Researcher: How does a nanobody grip a site made largely of β-strands, with exposed tyrosines, small hydrophobic side chains and a short loop? The target is a secretion system C-terminal sorting domain-containing protein from Prevotellaceae.

Target: MRMPSATQVAADYEDRVVTVGISRYTGNVQVYVYDANGIVVGYTVSSISGSGTVTLDTSNLPQGDYTLCIILDNATYSGEFLI

Starting nanobody: QVQLVESGGGLVQAGGSLRLSCAASGRTDGIINMGWFRQAQGKEREFVATITWIIDKTYYTNSVKGRFTISRDDATNTVYLQMNSLKPEDTAIYYCAAERIDDDDENSNTVPTEYWGQGTQVTVSS

Here is the predicted structure of the unmutated complex.
């Protein structure tokens, strides 16, 4: 039997919604979206117990380059995406 | 609230350098980025540079890349804009800006609050 050992974070952008899935984690999650100038254009905070998802609606954002930043109590993840 | 105070503006000849400073005071514990915008007479305010606290990343508008450098001092909540190789087209009022998040609002999506300084004039003569 093989057990996963670590927090898993996955993000997806589809239909103008950013979805962040988190497993094997309990704590606060902050999610930021930065535009190409480093200005925050989306922000949400959630509490996760064991696993959960966090979503951000991006319907009002213009086409361009964005950075997604996901902050857990013990780690920070970031990635770029296009709208 | 947050107060932003700019300094370092002035008159300089083309090719010269200036360093702008912006000190933040008040409720600074929730600041997530700071940056510089500028407005030339008769034009819209435009983005110049930003530095983020969360991912420690800098951003620049294309016309200043390689000439301007944004930096920060975490101990004093101060950002700097080192402006080198200045051109007459850099003439503008330069505004410091900051975005702040209040951690205490768990019941709704939080929108960052924007704060602006009064601006400092930079004039580059040819």
């Amino acid at each position: 039997m093989r057990m996963p050992s670590a927090t898993q974070v996955a993000a997806d952008y589809e239909d103008r919604v950013v979805t962040v899935g988190i497993s094997r984690y309990t704590g606060n999650v902050q999610v930021y979206v930065y535009d190409a100038n480093g200005i925050v254009v989306g922000y949400t905070v959630s509490s996760i117990s064991g696993s959960g998802t966090v979503t951000l609606d991006t319907s009002n954002l213009p086409q361009g380059d964005y950075t997604l930043c996901i902050i857990l109590d013990n780690a920070t993840y970031s990635g770029e995406f296009l709208i | 609230q947050v107060q932003l105070v700019e300094s370092g503006g002035g008159l300089v000849q083309a090719g010269g350098s200036l360093r702008l400073s912006c000190a933040a005071s008040g409720r600074t514990d929730g600041i997530i980025n700071m940056g510089w915008f500028r407005q030339a007479q008769g034009k819209e305010r435009e983005f110049v540079a930003t530095i983020t606290w969360i991912i420690d990343k800098t951003y620049y508008t294309n016309s200043v890349k390689g000439r301007f450098t944004i930096s920060r001092d975490d101990a004093t909540n101060t950002v700097y804009l080192q402006m080198n190789s200045l051109k007459p087209e850099d003439t503008a009022i330069y505004y410091c800006a900051a975005e702040r998040i209040d951690d205490d609002d768990e019941n709704s999506n939080t929108v960052p609050t924007e704060y602006w300084g009064q601006g400092t004039q930079v004039t580059v003569s040819s």

Modeller: It has to suit both the side chains and the backbone there. Every structure and outcome here is computed, with nothing measured in a lab. Numbering runs sequentially along each chain.

Researcher: Take I32F/E99A. The binder's I32 touches target Y32 and V40, while E99 touches I39 and hydrogen-bonds to the V40 backbone.

Modeller: Predicted affinity decreases sharply, with no reliable pose. Alanine cannot make that side-chain bond, and phenylalanine may crowd its neighbours.

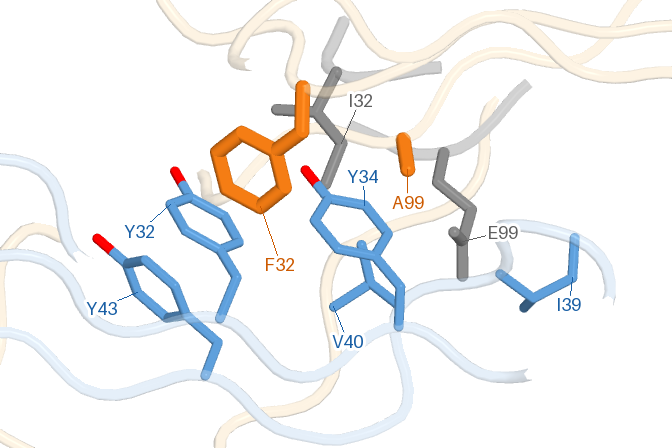
I32F/E99A near target Y32, I39 and V40, with old side chains gray, new ones orange and target residues blue. These views use one predicted model apiece and draw its polar contacts as dashes; the text counts only contacts that most of the models share.

Researcher: What about I54L/I101W? Both isoleucines meet target Y32; I54 also reaches I71, and I101 reaches Y43.

Modeller: This mutant is predicted to bind worse. Its placement is uncertain, so contacts cannot explain why.

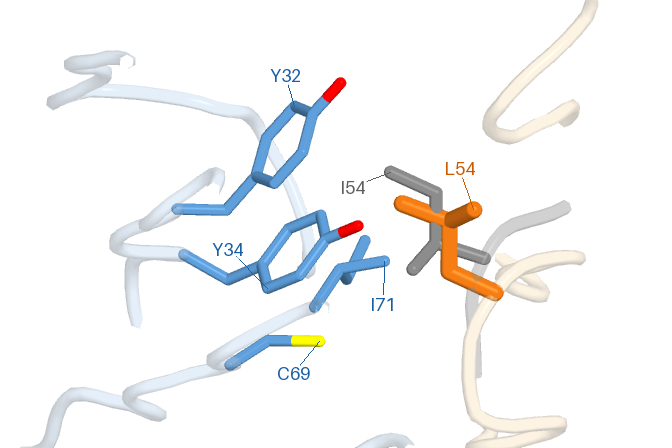
I54L beside target Y32 and I71.

Researcher: And T50I/Y59R? In CDR2, T50 bonds to the target's N37 backbone and touches G38, while Y59 covers A36 through G38.

Modeller: It is expected to be a much weaker binder, and its pose is unresolved. Losing a hydroxyl and an aromatic face may unsettle the hold on that loop.

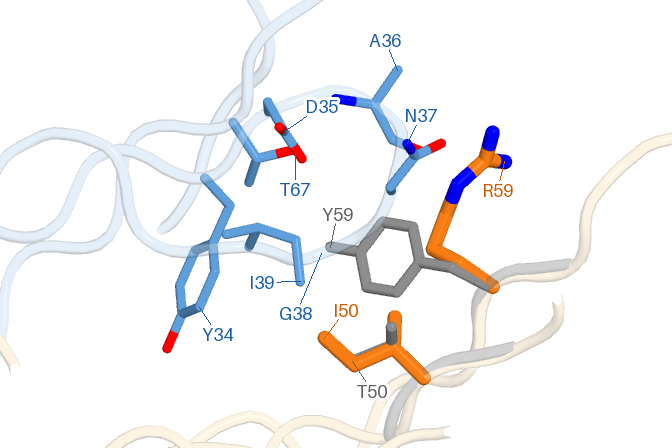
T50I/Y59R near target A36, N37 and G38, overlaid on the earlier pose.

Researcher: Consider N33L/E99D/P112H. N33 and E99 bond to the target backbone at G38 and V40, and P112 rests against V40.

Modeller: The combination is computed to be strongly unfavorable, without a dependable pose. Leucine lacks asparagine's polar amide, and aspartate may fall short of glutamate's reach.

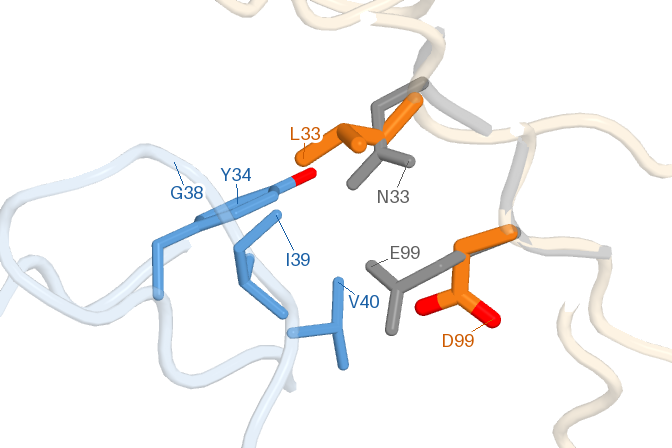
N33L/E99D near target G38 and V40, overlaid on the earlier pose.

Researcher: In T52M/I54M/I55S, the original CDR2 residues touch target Y34, Y32 with I71, and C69, respectively.

Modeller: Predicted affinity decreases. The geometry is unclear, though serine would offer C69 less nonpolar surface.

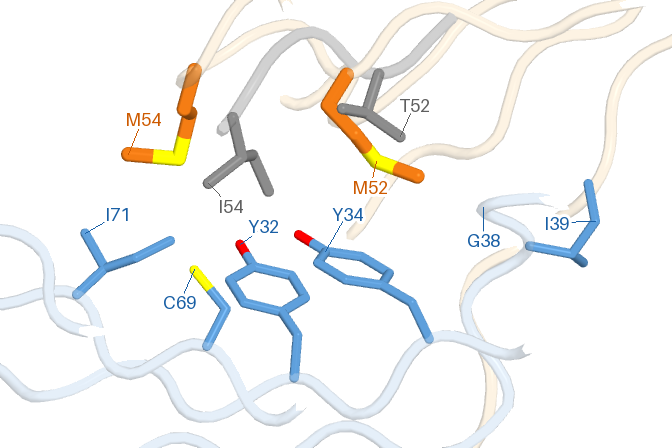
T52M/I54M near target Y32, Y34 and I71.

Researcher: What does I101V/T110L do? In CDR3, I101 touches target Y32 and Y43, and T110 only grazes Y43.

Modeller: It is predicted to strengthen binding greatly and becomes the best design so far. V101 keeps Y43, while L110 lies against it and pairs with its backbone. The binder's D102, N107 and N109 gain hydrogen bonds to target Y43, V45 and D57, respectively. CDR3 seems to settle along the strand, though neither swap can be credited alone.

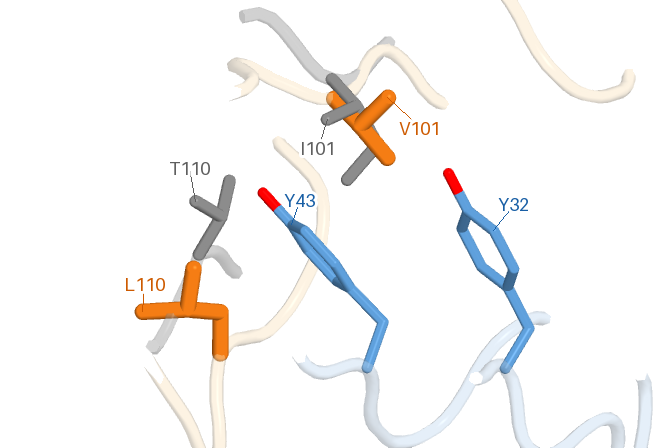
I101V/T110L beside target Y32 and Y43.

Researcher: From that design, take E99L/D102Y/L110S. E99 bonds to target V40, and the other two bond to Y43.

Modeller: Predicted affinity decreases steeply, leaving no trustworthy pose. Leucine cannot replace glutamate's hydrogen bond, and serine would cover less of Y43.

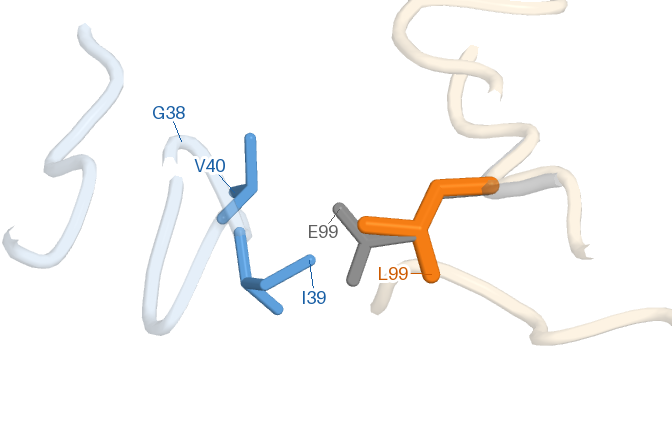
E99L near target I39 and V40, overlaid on the earlier pose.

Researcher: How about I55R/N107V/N109L? I55 touches target Y34 and C69, N107 pairs with V45, and N109 bonds to Y43, T44 and D57.

Modeller: This mutant is predicted to bind far worse and cannot be placed with confidence. Plausibly, charge suits the C69 patch poorly, or the D57 bond is missed.

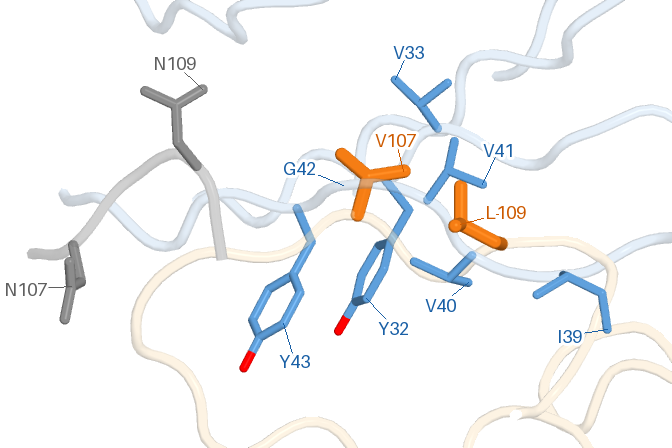
N107V/N109L with target V40 through Y43, overlaid on the earlier pose.

Researcher: Suppose those same strand-binding asparagines stay polar, as N107D/N109S?

Modeller: That is also computed to be very unfavorable. D107 makes no lasting contact and S109 merely brushes target Y43 and T44. I55 gains target S78, but D102 loses its bond. Polarity alone apparently cannot preserve the pairing.

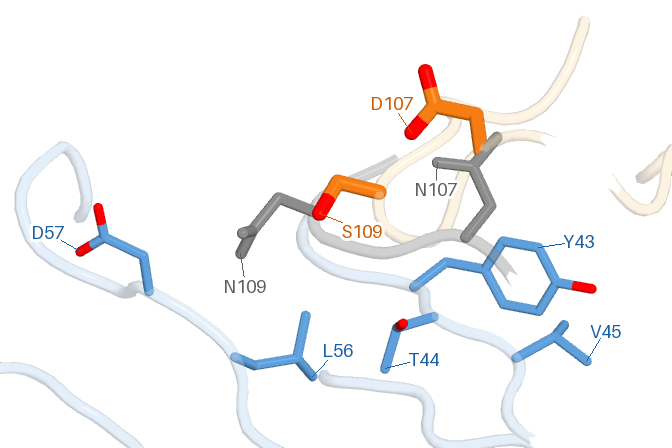
N107D/N109S near target Y43, T44, V45 and D57.

Researcher: And Y59K/L110N, where Y59 covers the target's A36 to G38 loop and L110 lies along Y43?

Modeller: A much weaker binder is expected, with no settled pose. Both swaps give up broad nonpolar surfaces, which may be the cost.

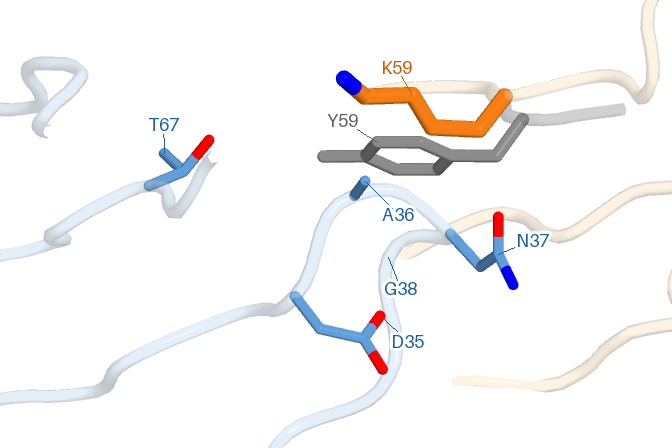
Y59K beside target A36, N37 and G38.

Researcher: What of I54T/Y59K/N107S? Those positions meet target Y32 and I71, that loop, and V45, respectively.

Modeller: Predicted affinity decreases greatly. T54 skims target Q30 and Y32, K59 keeps only G38, and S107 grazes Y43 and T44. The binder's I32, N33 and T52 find new partners, but T50 loses its bond and I55 leaves C69, suggesting the whole nanobody shifts.

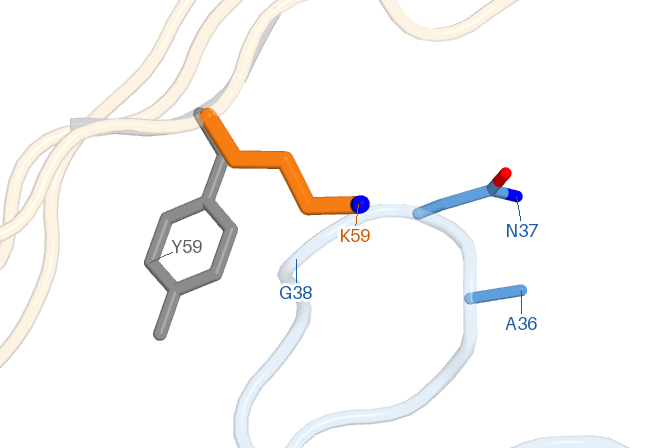
Y59K near target A36, N37 and G38, with the old binder overlaid on the new pose.

Researcher: Take I55L/N107S/P112D. I55 touches target Y34 and C69, N107 pairs with V45, and P112 touches V40 and Y43.

Modeller: Together they are predicted to weaken binding severely. The pose is uncertain, but aspartate would bring charge to a largely nonpolar contact.

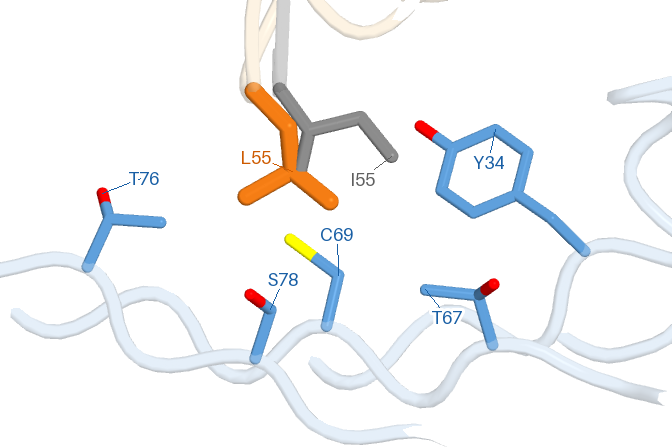
I55L near target Y34, T67 and C69.

Researcher: What happens with I32L/S108R? The binder's I32 meets target Y32 and V40, and S108 meets T44.

Modeller: It is predicted to bind much worse. L32 keeps both partners and K57 gains a bond to target T67, but R108 holds no stable contact, and D102 and N107 lose their bonds. Arginine's bulk may displace CDR3.

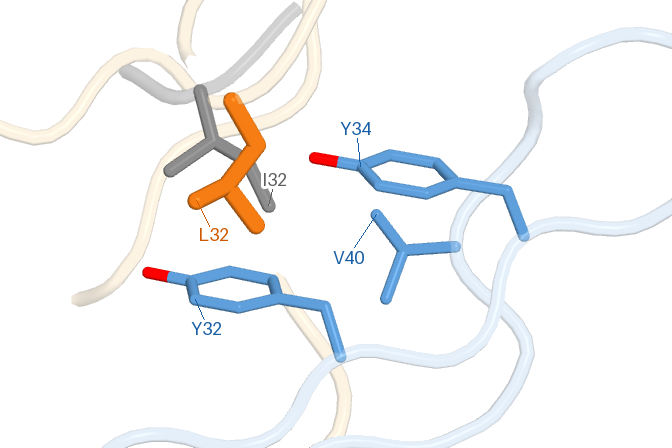
I32L beside target Y32 and V40.

Researcher: Consider I54M/E106V/P112W. I54 touches target Y32 and I71, E106 touches S46, and P112 touches V40 and Y43.

Modeller: The result is computed to be unfavorable. V106 spreads over V45 to S47 and W112 over V40 to Y43, yet M54 loses Y32, and the D102–Y43 and N109–D57 bonds disappear. Wider contact need not mean a better fit.

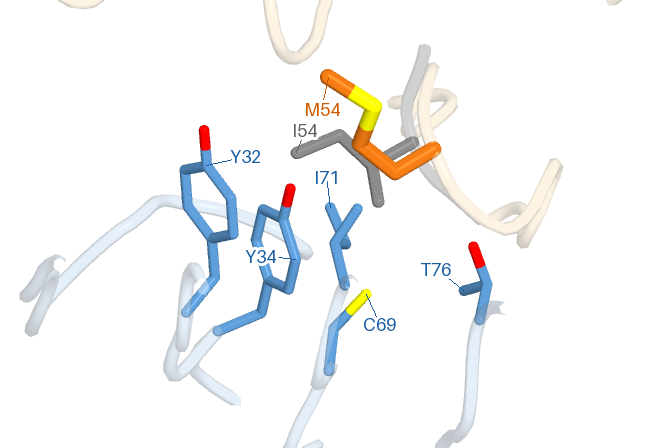
I54M near target Y32 and I71.

Researcher: And V101W/S108I, whose current residues touch target Y43 and T44, respectively?

Modeller: Predicted affinity decreases substantially. W101 touches Y43 and hydrogen-bonds to Y32, but I108 has no persistent partner, and D102 and N107 lose their bonds. Larger side chains may again push CDR3 off the strand.

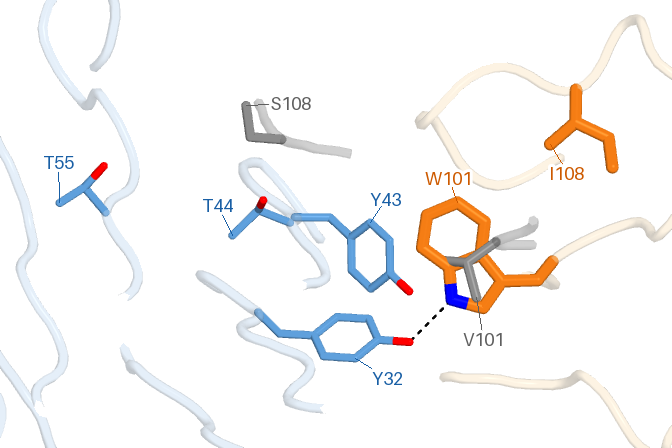
V101W/S108I near target Y32, Y43 and T44.

Researcher: How does I54V/D102M/L110Y fare? I54 touches target Y32 and I71; D102 and L110 bond to Y43.

Modeller: It is expected to be a far weaker binder. V54 trades Y32 for C69, M102 and Y110 only brush the target, and N107 loses V45. The strand pairing seems to loosen.

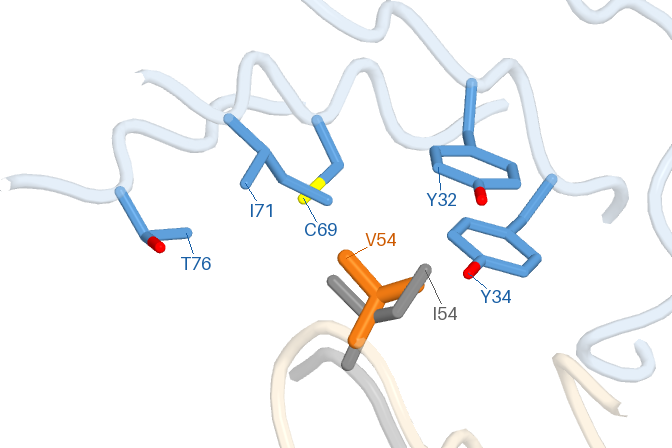
I54V near target Y32, C69 and I71.

Researcher: What about I54Y/I55L/N107G? I54 meets target Y32 and I71, I55 meets Y34 and C69, and N107 pairs with V45.

Modeller: Predicted affinity increases, making this the best design so far. Y54 keeps both partners, L55 adds T67, and G107 retains the backbone bond to V45. D102 loses its bond, which therefore seems dispensable. Fuller CDR2 packing or glycine's flexibility may help, but the swaps are not separated.

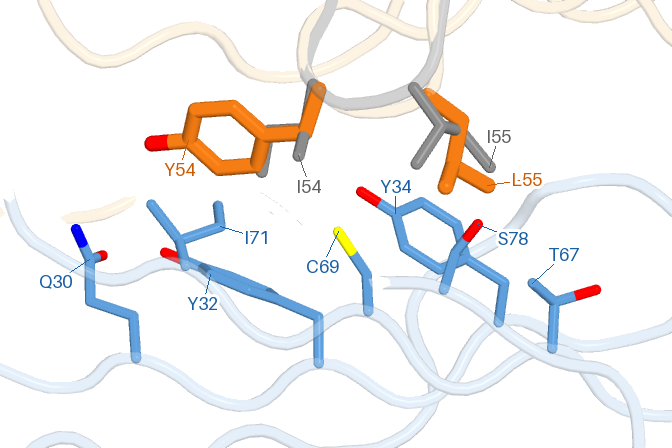
I54Y/I55L near target Y32, Y34, T67, C69 and I71.

Researcher: Which design is best overall?

Modeller: That one, carrying I54Y/I55L/I101V/N107G/T110L. It is predicted to bind far better than the start, with moderate confidence in its interface.

Final nanobody: QVQLVESGGGLVQAGGSLRLSCAASGRTDGIINMGWFRQAQGKEREFVATITWYLDKTYYTNSVKGRFTISRDDATNTVYLQMNSLKPEDTAIYYCAAERVDDDDEGSNLVPTEYWGQGTQVTVSS

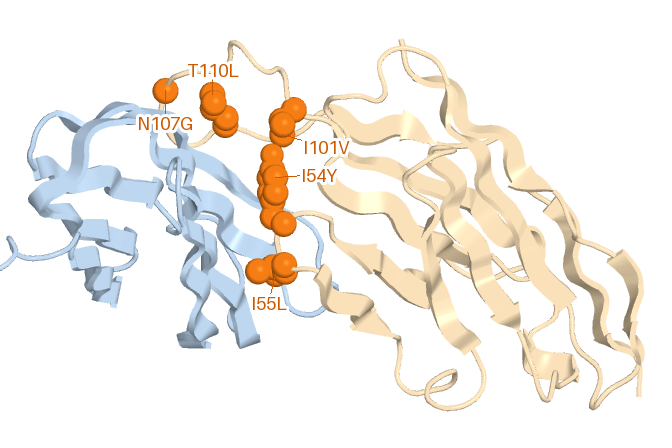
The final complex, with the target pale blue, the binder pale orange and changed side chains as orange spheres.

Researcher: So what does this target want?

Modeller: The predictions favor CDR3 backbone pairing with target Y43 to V45, using glycine or asparagine at binder position 107, small S108, and N109 reaching D57. They favor aliphatic V101, L110 and P112 against Y43, and Y54 and L55 over the patch of Y32, Y34, C69 and I71. Around the target's A36 to V40 loop, they favor polar N33, T50 and E99 bonding to backbone, with aromatic Y59 and nonpolar I32 alongside.

They argue against bulk at 101 or 108, charge at 55, 59 or 112, and removing those polar anchors. Since every mutant combines swaps, these preferences for individual positions remain inferences.